Interviewer: A leucine at the very start of a helix, just after a loop glycine, marks this site on the Erwinia cytoplasmic protein YdiZ.

The target sequence, possibly one domain of the protein, is: MSNDAIKQYVVTFHYQEKGLSDLLELASTLTGGGFTTSLKDANGHPHELGSNRFGFISALPAEQVYQLARGLGDKALESLPDVDVEIWPLSHD

Our 66-residue starting minibinder is: PSRREVRDHIARLERALREHPISGKDRAAAREFIARHRGWLAGDPGALTVFQAMIVAKYLRIVEAQ

Folding the sequences together gives this model.
Amino acid sequence: MSNDAIKQYVVTFHYQEKGLSDLLELASTLTGGGFTTSLKDANGHPHELGSNRFGFISALPAEQVYQLARGLGDKALESLPDVDVEIWPLSHD
Amino acid sequence: PSRREVRDHIARLERALREHPISGKDRAAAREFIARHRGWLAGDPGALTVFQAMIVAKYLRIVEAQ
Repeated sequence: MSNDAIKQYVVTFHYQEKGLSDLLELASTLTGGGFTTSLKDANGHPHELGSNRFGFISALPAEQVYQLARGLGDKALESLPDVDVEIWPLSHD
Repeated sequence: PSRREVRDHIARLERALREHPISGKDRAAAREFIARHRGWLAGDPGALTVFQAMIVAKYLRIVEAQ
């Protein structure tokens, strides 16, 4: 029995930033893969996640979200990024 | 973003285009984002998102550190 609950993930990318095109390509690839640049708080207000963090709303387990994000990041950056996956809202800040 | 931040970004992007060795792709992206920042100042809220302004801010810190 797997956990089918919908979760809101925050995925943080760590990689060597080289230029504007690479930053935009990462964002375009992640958003094209279903990731978002903001997530809503408990009151329904959107929060911007930052330039290296993306939201993902899914029932998938964290490990699968991790592998998906790494794959998309690798495609966008042509190198495999380090990725952290956490549940939103983040414990702190 | 604030109007002050947006004007600051435009000036810094224009400076980067003049003074830094940047790729043709990055030059094209910089010109696009200058236009987007100007559109936002002119009252088009769809010209520039907060996320895009954050991307530009990050890029400017990278290029100016060189």

How do they meet?

Designer: That leucine is the target's L20. Binder helix 2 meets it and nearby S21 and L24, while helix 3 spans a surface from target E17 through L23 to E48. All structures and binding effects here are computed, so they are plausible estimates rather than measurements.

Interviewer: Each round alters the template, the best design so far. What comes of A to V at position 30 with M to P at position 54?

Designer: Predicted binding is reduced. Binder A30 only grazes target L20, while M54 rests against target E48 and G50. The variant has no reliable pose. Proline may disrupt helix 3, but the two mutations aren't separated.

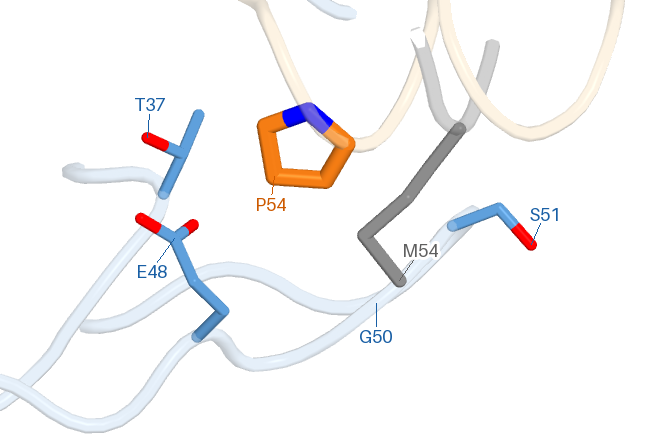
M to P at position 54 near target E48 and G50, with the old side chain gray, the new one orange and target residues blue. The close-ups each come from a single predicted structure, whose polar contacts are dashed; the text follows the consensus of the predictions, so the two can differ.

Interviewer: And D to Y at position 26?

Designer: That is a far poorer predicted binder. Binder D26 hydrogen-bonds to the backbone of target L20 and S21, and to the S21 side chain. Aspartate suits the exposed amides at a helix's start. Tyrosine probably cannot fit the same way, and no dependable pose emerges.

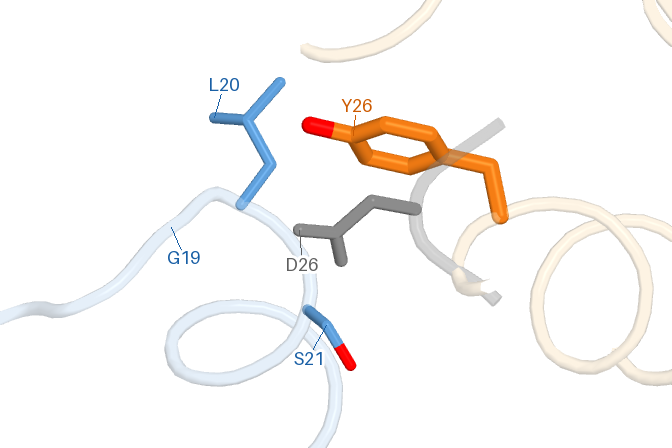
D to Y at position 26, beside target G19, L20 and S21.

Interviewer: What about V to A at position 50 with I to A at position 55?

Designer: It is expected to be a weaker binder. In the template, V50 touches target E48, and I55 nestles against target L23, L24 and S51. Alanines presumably leave that surface underfilled, though the variant's placement is uncertain.

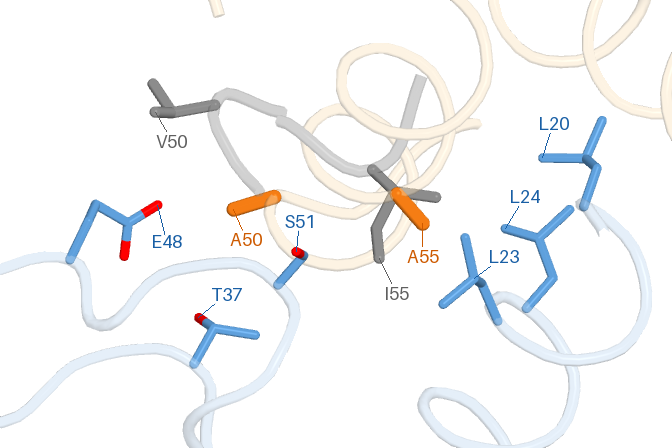
V to A at position 50 and I to A at position 55, with target L23, L24, E48 and S51.

Interviewer: How does F to N at position 51 fare?

Designer: The modelled interface improves, and this becomes the template. The phenylalanine contacts target A27, T37 and F54, whereas asparagine keeps only T37. Losing contacts doesn't explain a gain, but perhaps a smaller, polar side chain sits more comfortably beside that threonine.

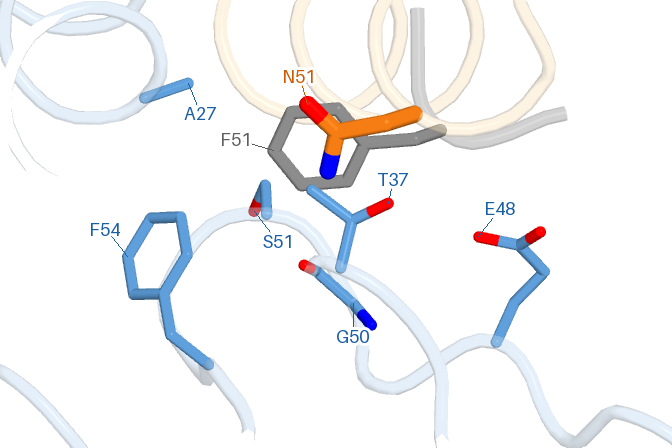
F to N at position 51, near target A27, T37 and F54.

Interviewer: And F to M at position 33?

Designer: Predicted binding is greatly improved, so M33 joins N51 in the template. Both side chains lie against target L24, and flexible methionine may fit it better than a rigid ring. Nearby, binder A29 gains contact with target S21. Binder D26 gives up its packing against L20 and its bond to the S21 side chain, but keeps the backbone bonds.

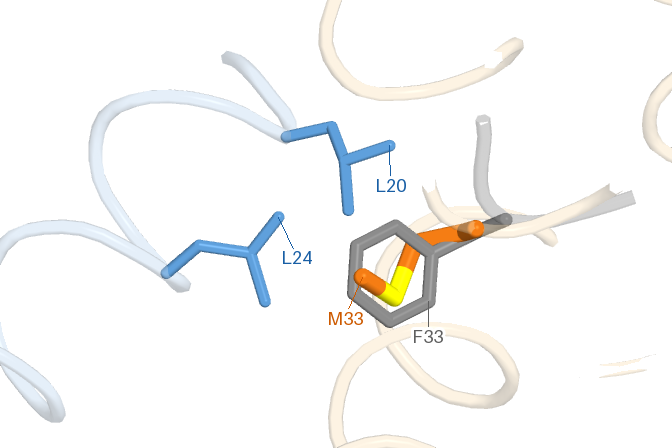
F to M at position 33, with target L20 and L24.

Interviewer: What follows from N to A at position 51 with K to R at position 58?

Designer: The modelled interface deteriorates. Alanine still touches target T37. The template's K58 forms a salt bridge with target E17 and a hydrogen bond with target S51, but here arginine merely leans on S51, and binder I62 also leaves E17. Losing E17 may be the cost, though either mutation could be responsible.

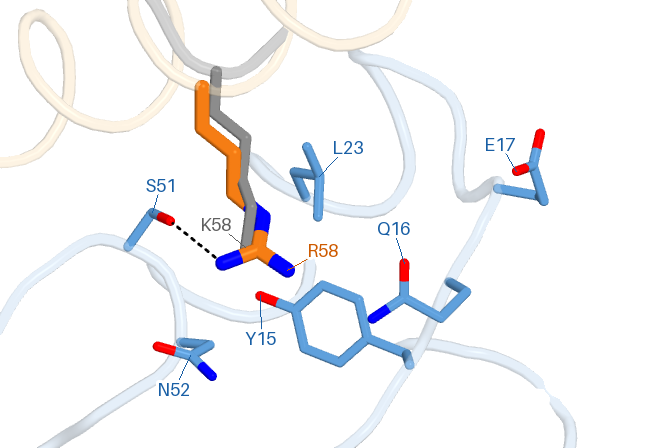
K to R at position 58, near target E17, L23 and S51.

Interviewer: And M to R at position 54?

Designer: Predicted binding is sharply reduced. Arginine gains a salt bridge with target E48 but loses methionine's contact with G50. Binder V50, I55 and K58 also lose packing against target E48, S51 and E17, respectively. Accommodating the charge seems to unsettle helix 3.

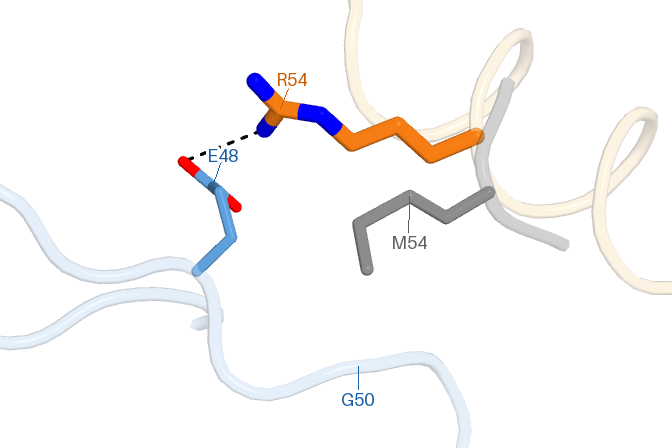
M to R at position 54, beside target E48 and G50.

Interviewer: How about K to Y at position 25 with K to N at position 58?

Designer: That makes a poorer predicted binder. The template's K25 pairs with target D22, and its K58 with target E17. Both salt bridges vanish, the replacements only brush the target, and binder I62 leaves E17. New contacts, including a hydrogen bond from binder N51 to the target's G50 backbone, apparently don't compensate.

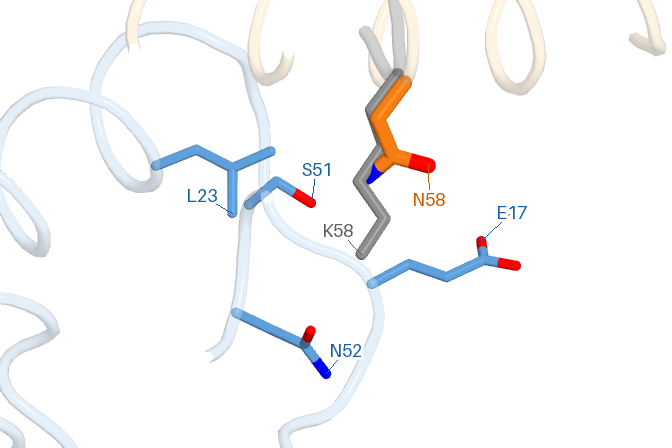
K to N at position 58, with target E17, L23 and S51.

Interviewer: What of A to W at position 29 with N to Q at position 51?

Designer: It is expected to be a much weaker binder. Binder A29 sits against target L20 and S21, and N51 against target T37. Tryptophan plausibly crowds the first spot, but without a trustworthy pose or separate variants, glutamine may share the blame.

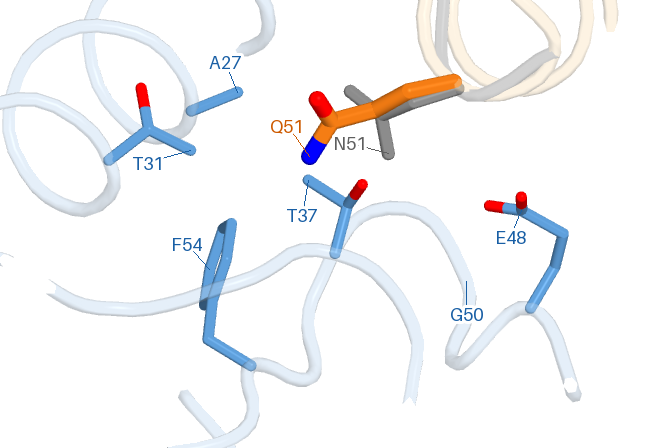
N to Q at position 51, laid onto the template's pose near target A27, T37 and G50.

Interviewer: And A to L at position 29 with I to L at position 55?

Designer: Predicted binding is reduced. Binder L55 keeps isoleucine's partners, target L23, L24 and S51. Binder L29 reaches beyond alanine's partners to target L24, while M33 loses that contact, so the larger residue may be displacing the methionine.

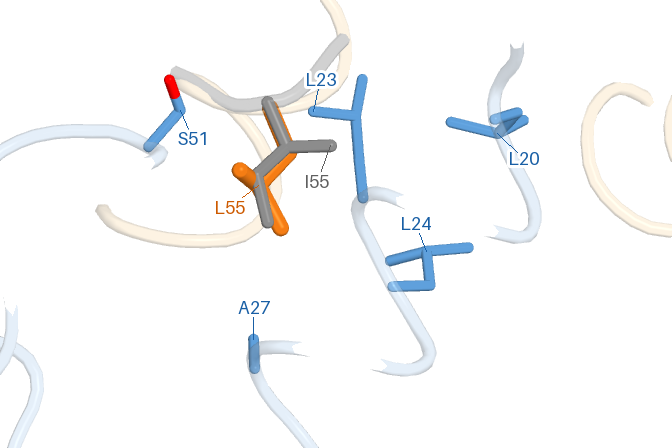
I to L at position 55, among target L23, L24 and S51.

Interviewer: What happens with A to S at position 29 and Y to I at position 59?

Designer: The modelled interface deteriorates badly. Serine keeps alanine's contacts. Binder Y59 covers target G19 and L20, whereas isoleucine meets L20 and L23, and binder K58 and I62 both let go of target E17. The ring may help position this end of helix 3, though its effect isn't isolated.

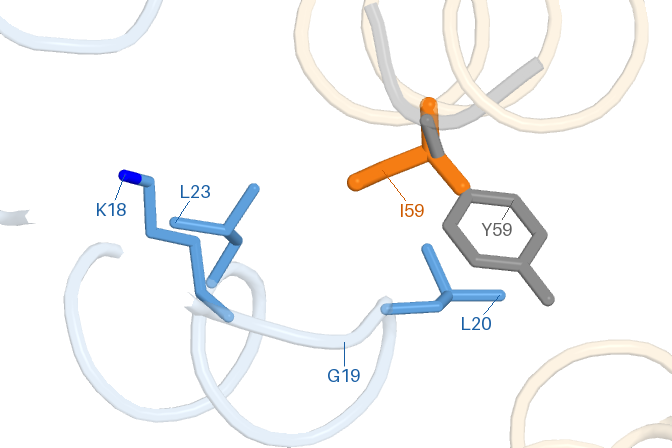
Y to I at position 59, near target G19, L20 and L23.

Interviewer: And D to N at position 26?

Designer: It is a poorer predicted binder. Asparagine keeps the contact with target G19 and the backbone bonds to L20 and S21, so contacts don't explain it. A negative charge probably suits the partially positive start of the target helix better.

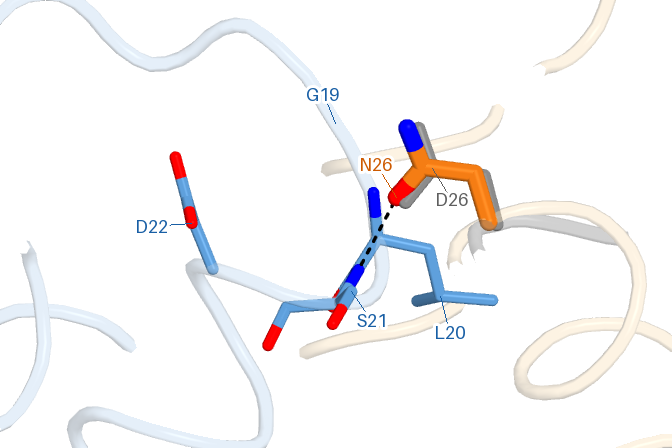
D to N at position 26, with target G19, L20, S21 and D22.

Interviewer: What about D to S at position 26?

Designer: Predicted binding is greatly reduced. Serine makes those backbone bonds too, but no longer touches target G19. Binder K25 loses target S21, and K58 loses its packing against target E17 and its bond to S51. Both charge and reach seem to matter at position 26.

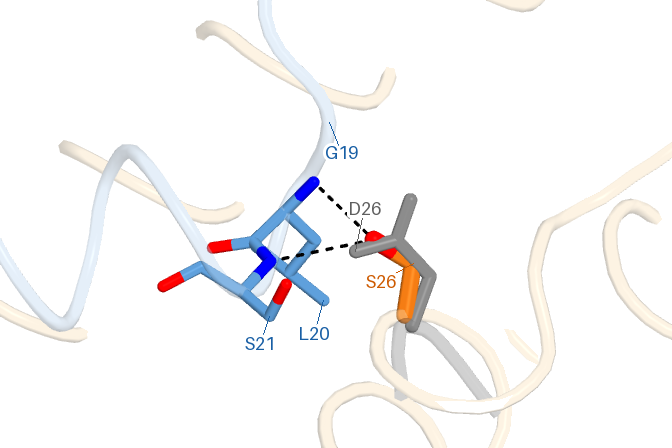
D to S at position 26, beside target G19, L20 and S21.

Interviewer: How does A to T at position 29 with Y to M at position 59 turn out?

Designer: A much weaker binder is expected. Threonine keeps alanine's partners, and methionine retains target G19 and L20 while adding L23. Yet binder K58 and I62 again lose target E17. That echoes the other round changing both positions, without showing which mutation is responsible.

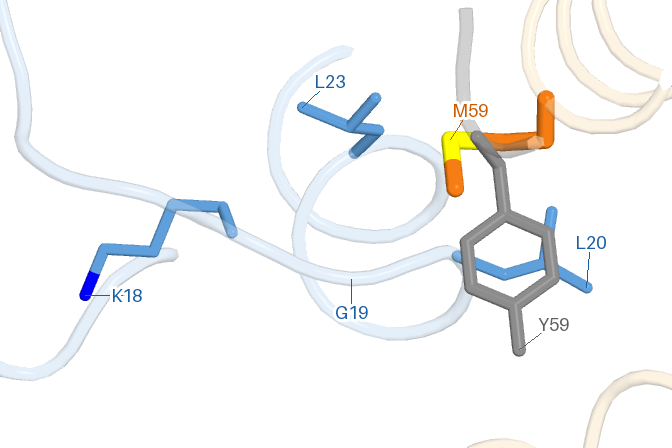
Y to M at position 59, with target G19, L20 and L23.

Interviewer: And K to N at position 25 with D to Y at position 26?

Designer: This is a far poorer predicted binder, and it cannot be placed with confidence. The mutations remove the lysine that pairs with target D22 and the aspartate that caps the target helix. Tyrosine alone is very damaging in the starting design, so it is the likelier cause.

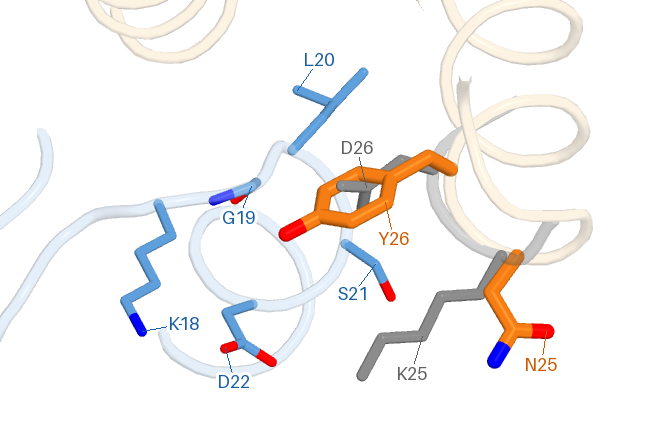
K to N at position 25 and D to Y at position 26, laid onto the template's pose near target L20, S21 and D22.

Interviewer: What about K to R at position 58 with R to E at position 61?

Designer: Predicted binding is improved, and both mutations enter the template. Binder R58 touches target S51 without lysine's hydrogen bond, and this time the salt bridge with target E17 survives. Position 61 has no lasting target contact before or after. Glutamate there, about a helical turn away, might steady R58, but neither mutation can take sole credit.

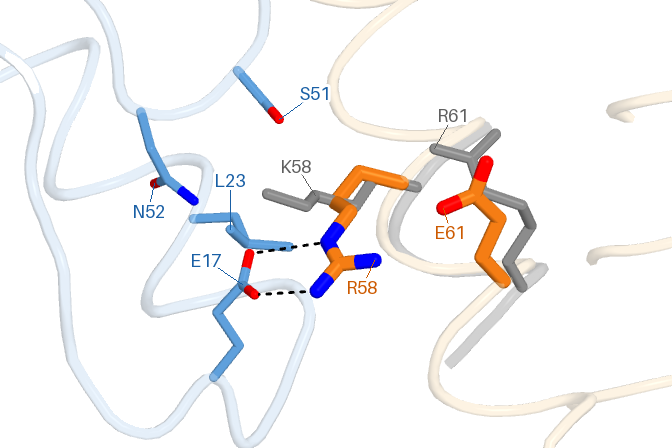
K to R at position 58 and R to E at position 61, with target E17, L23 and S51.

Interviewer: Which design ranks highest overall?

Designer: That one, carrying M33, N51, R58 and E61. It is a far better predicted binder than the start, with a confidently modelled interface.

Its sequence is: PSRREVRDHIARLERALREHPISGKDRAAAREMIARHRGWLAGDPGALTVNQAMIVARYLEIVEAQ

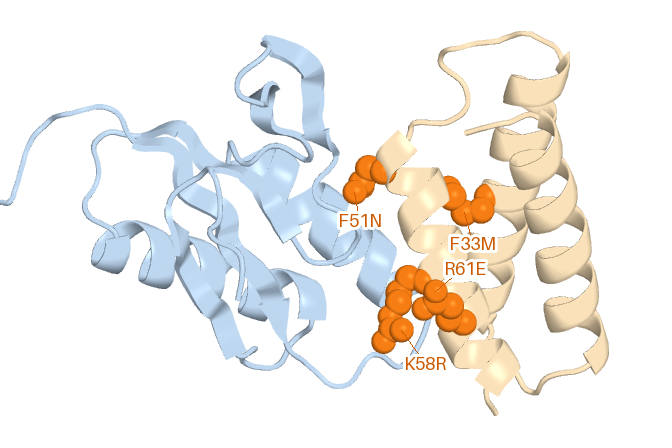
The final complex, with the target pale blue, the binder pale orange and side chains that differ from the start as orange spheres.

Interviewer: So what does this target want from a binder?

Designer: On binder helix 2, the predictions favor aspartate at 26 to cap the target helix at L20 and S21, and flexible methionine at 33 against target L24. On helix 3, they favor asparagine over phenylalanine at 51 beside target T37, methionine at 54 across target E48 and G50, and a positive residue at 58 that reaches target E17, best here as arginine alongside E61.

Less certainly, since the evidence comes from paired mutations, they favor keeping the binder's small A29, its branched, hydrophobic V50 and I55, and its aromatic Y59 over target G19 and L20. They disfavor a neutral or bulky residue at 26, arginine and probably proline at 54, and changes that draw binder positions 58 and 62 away from target E17.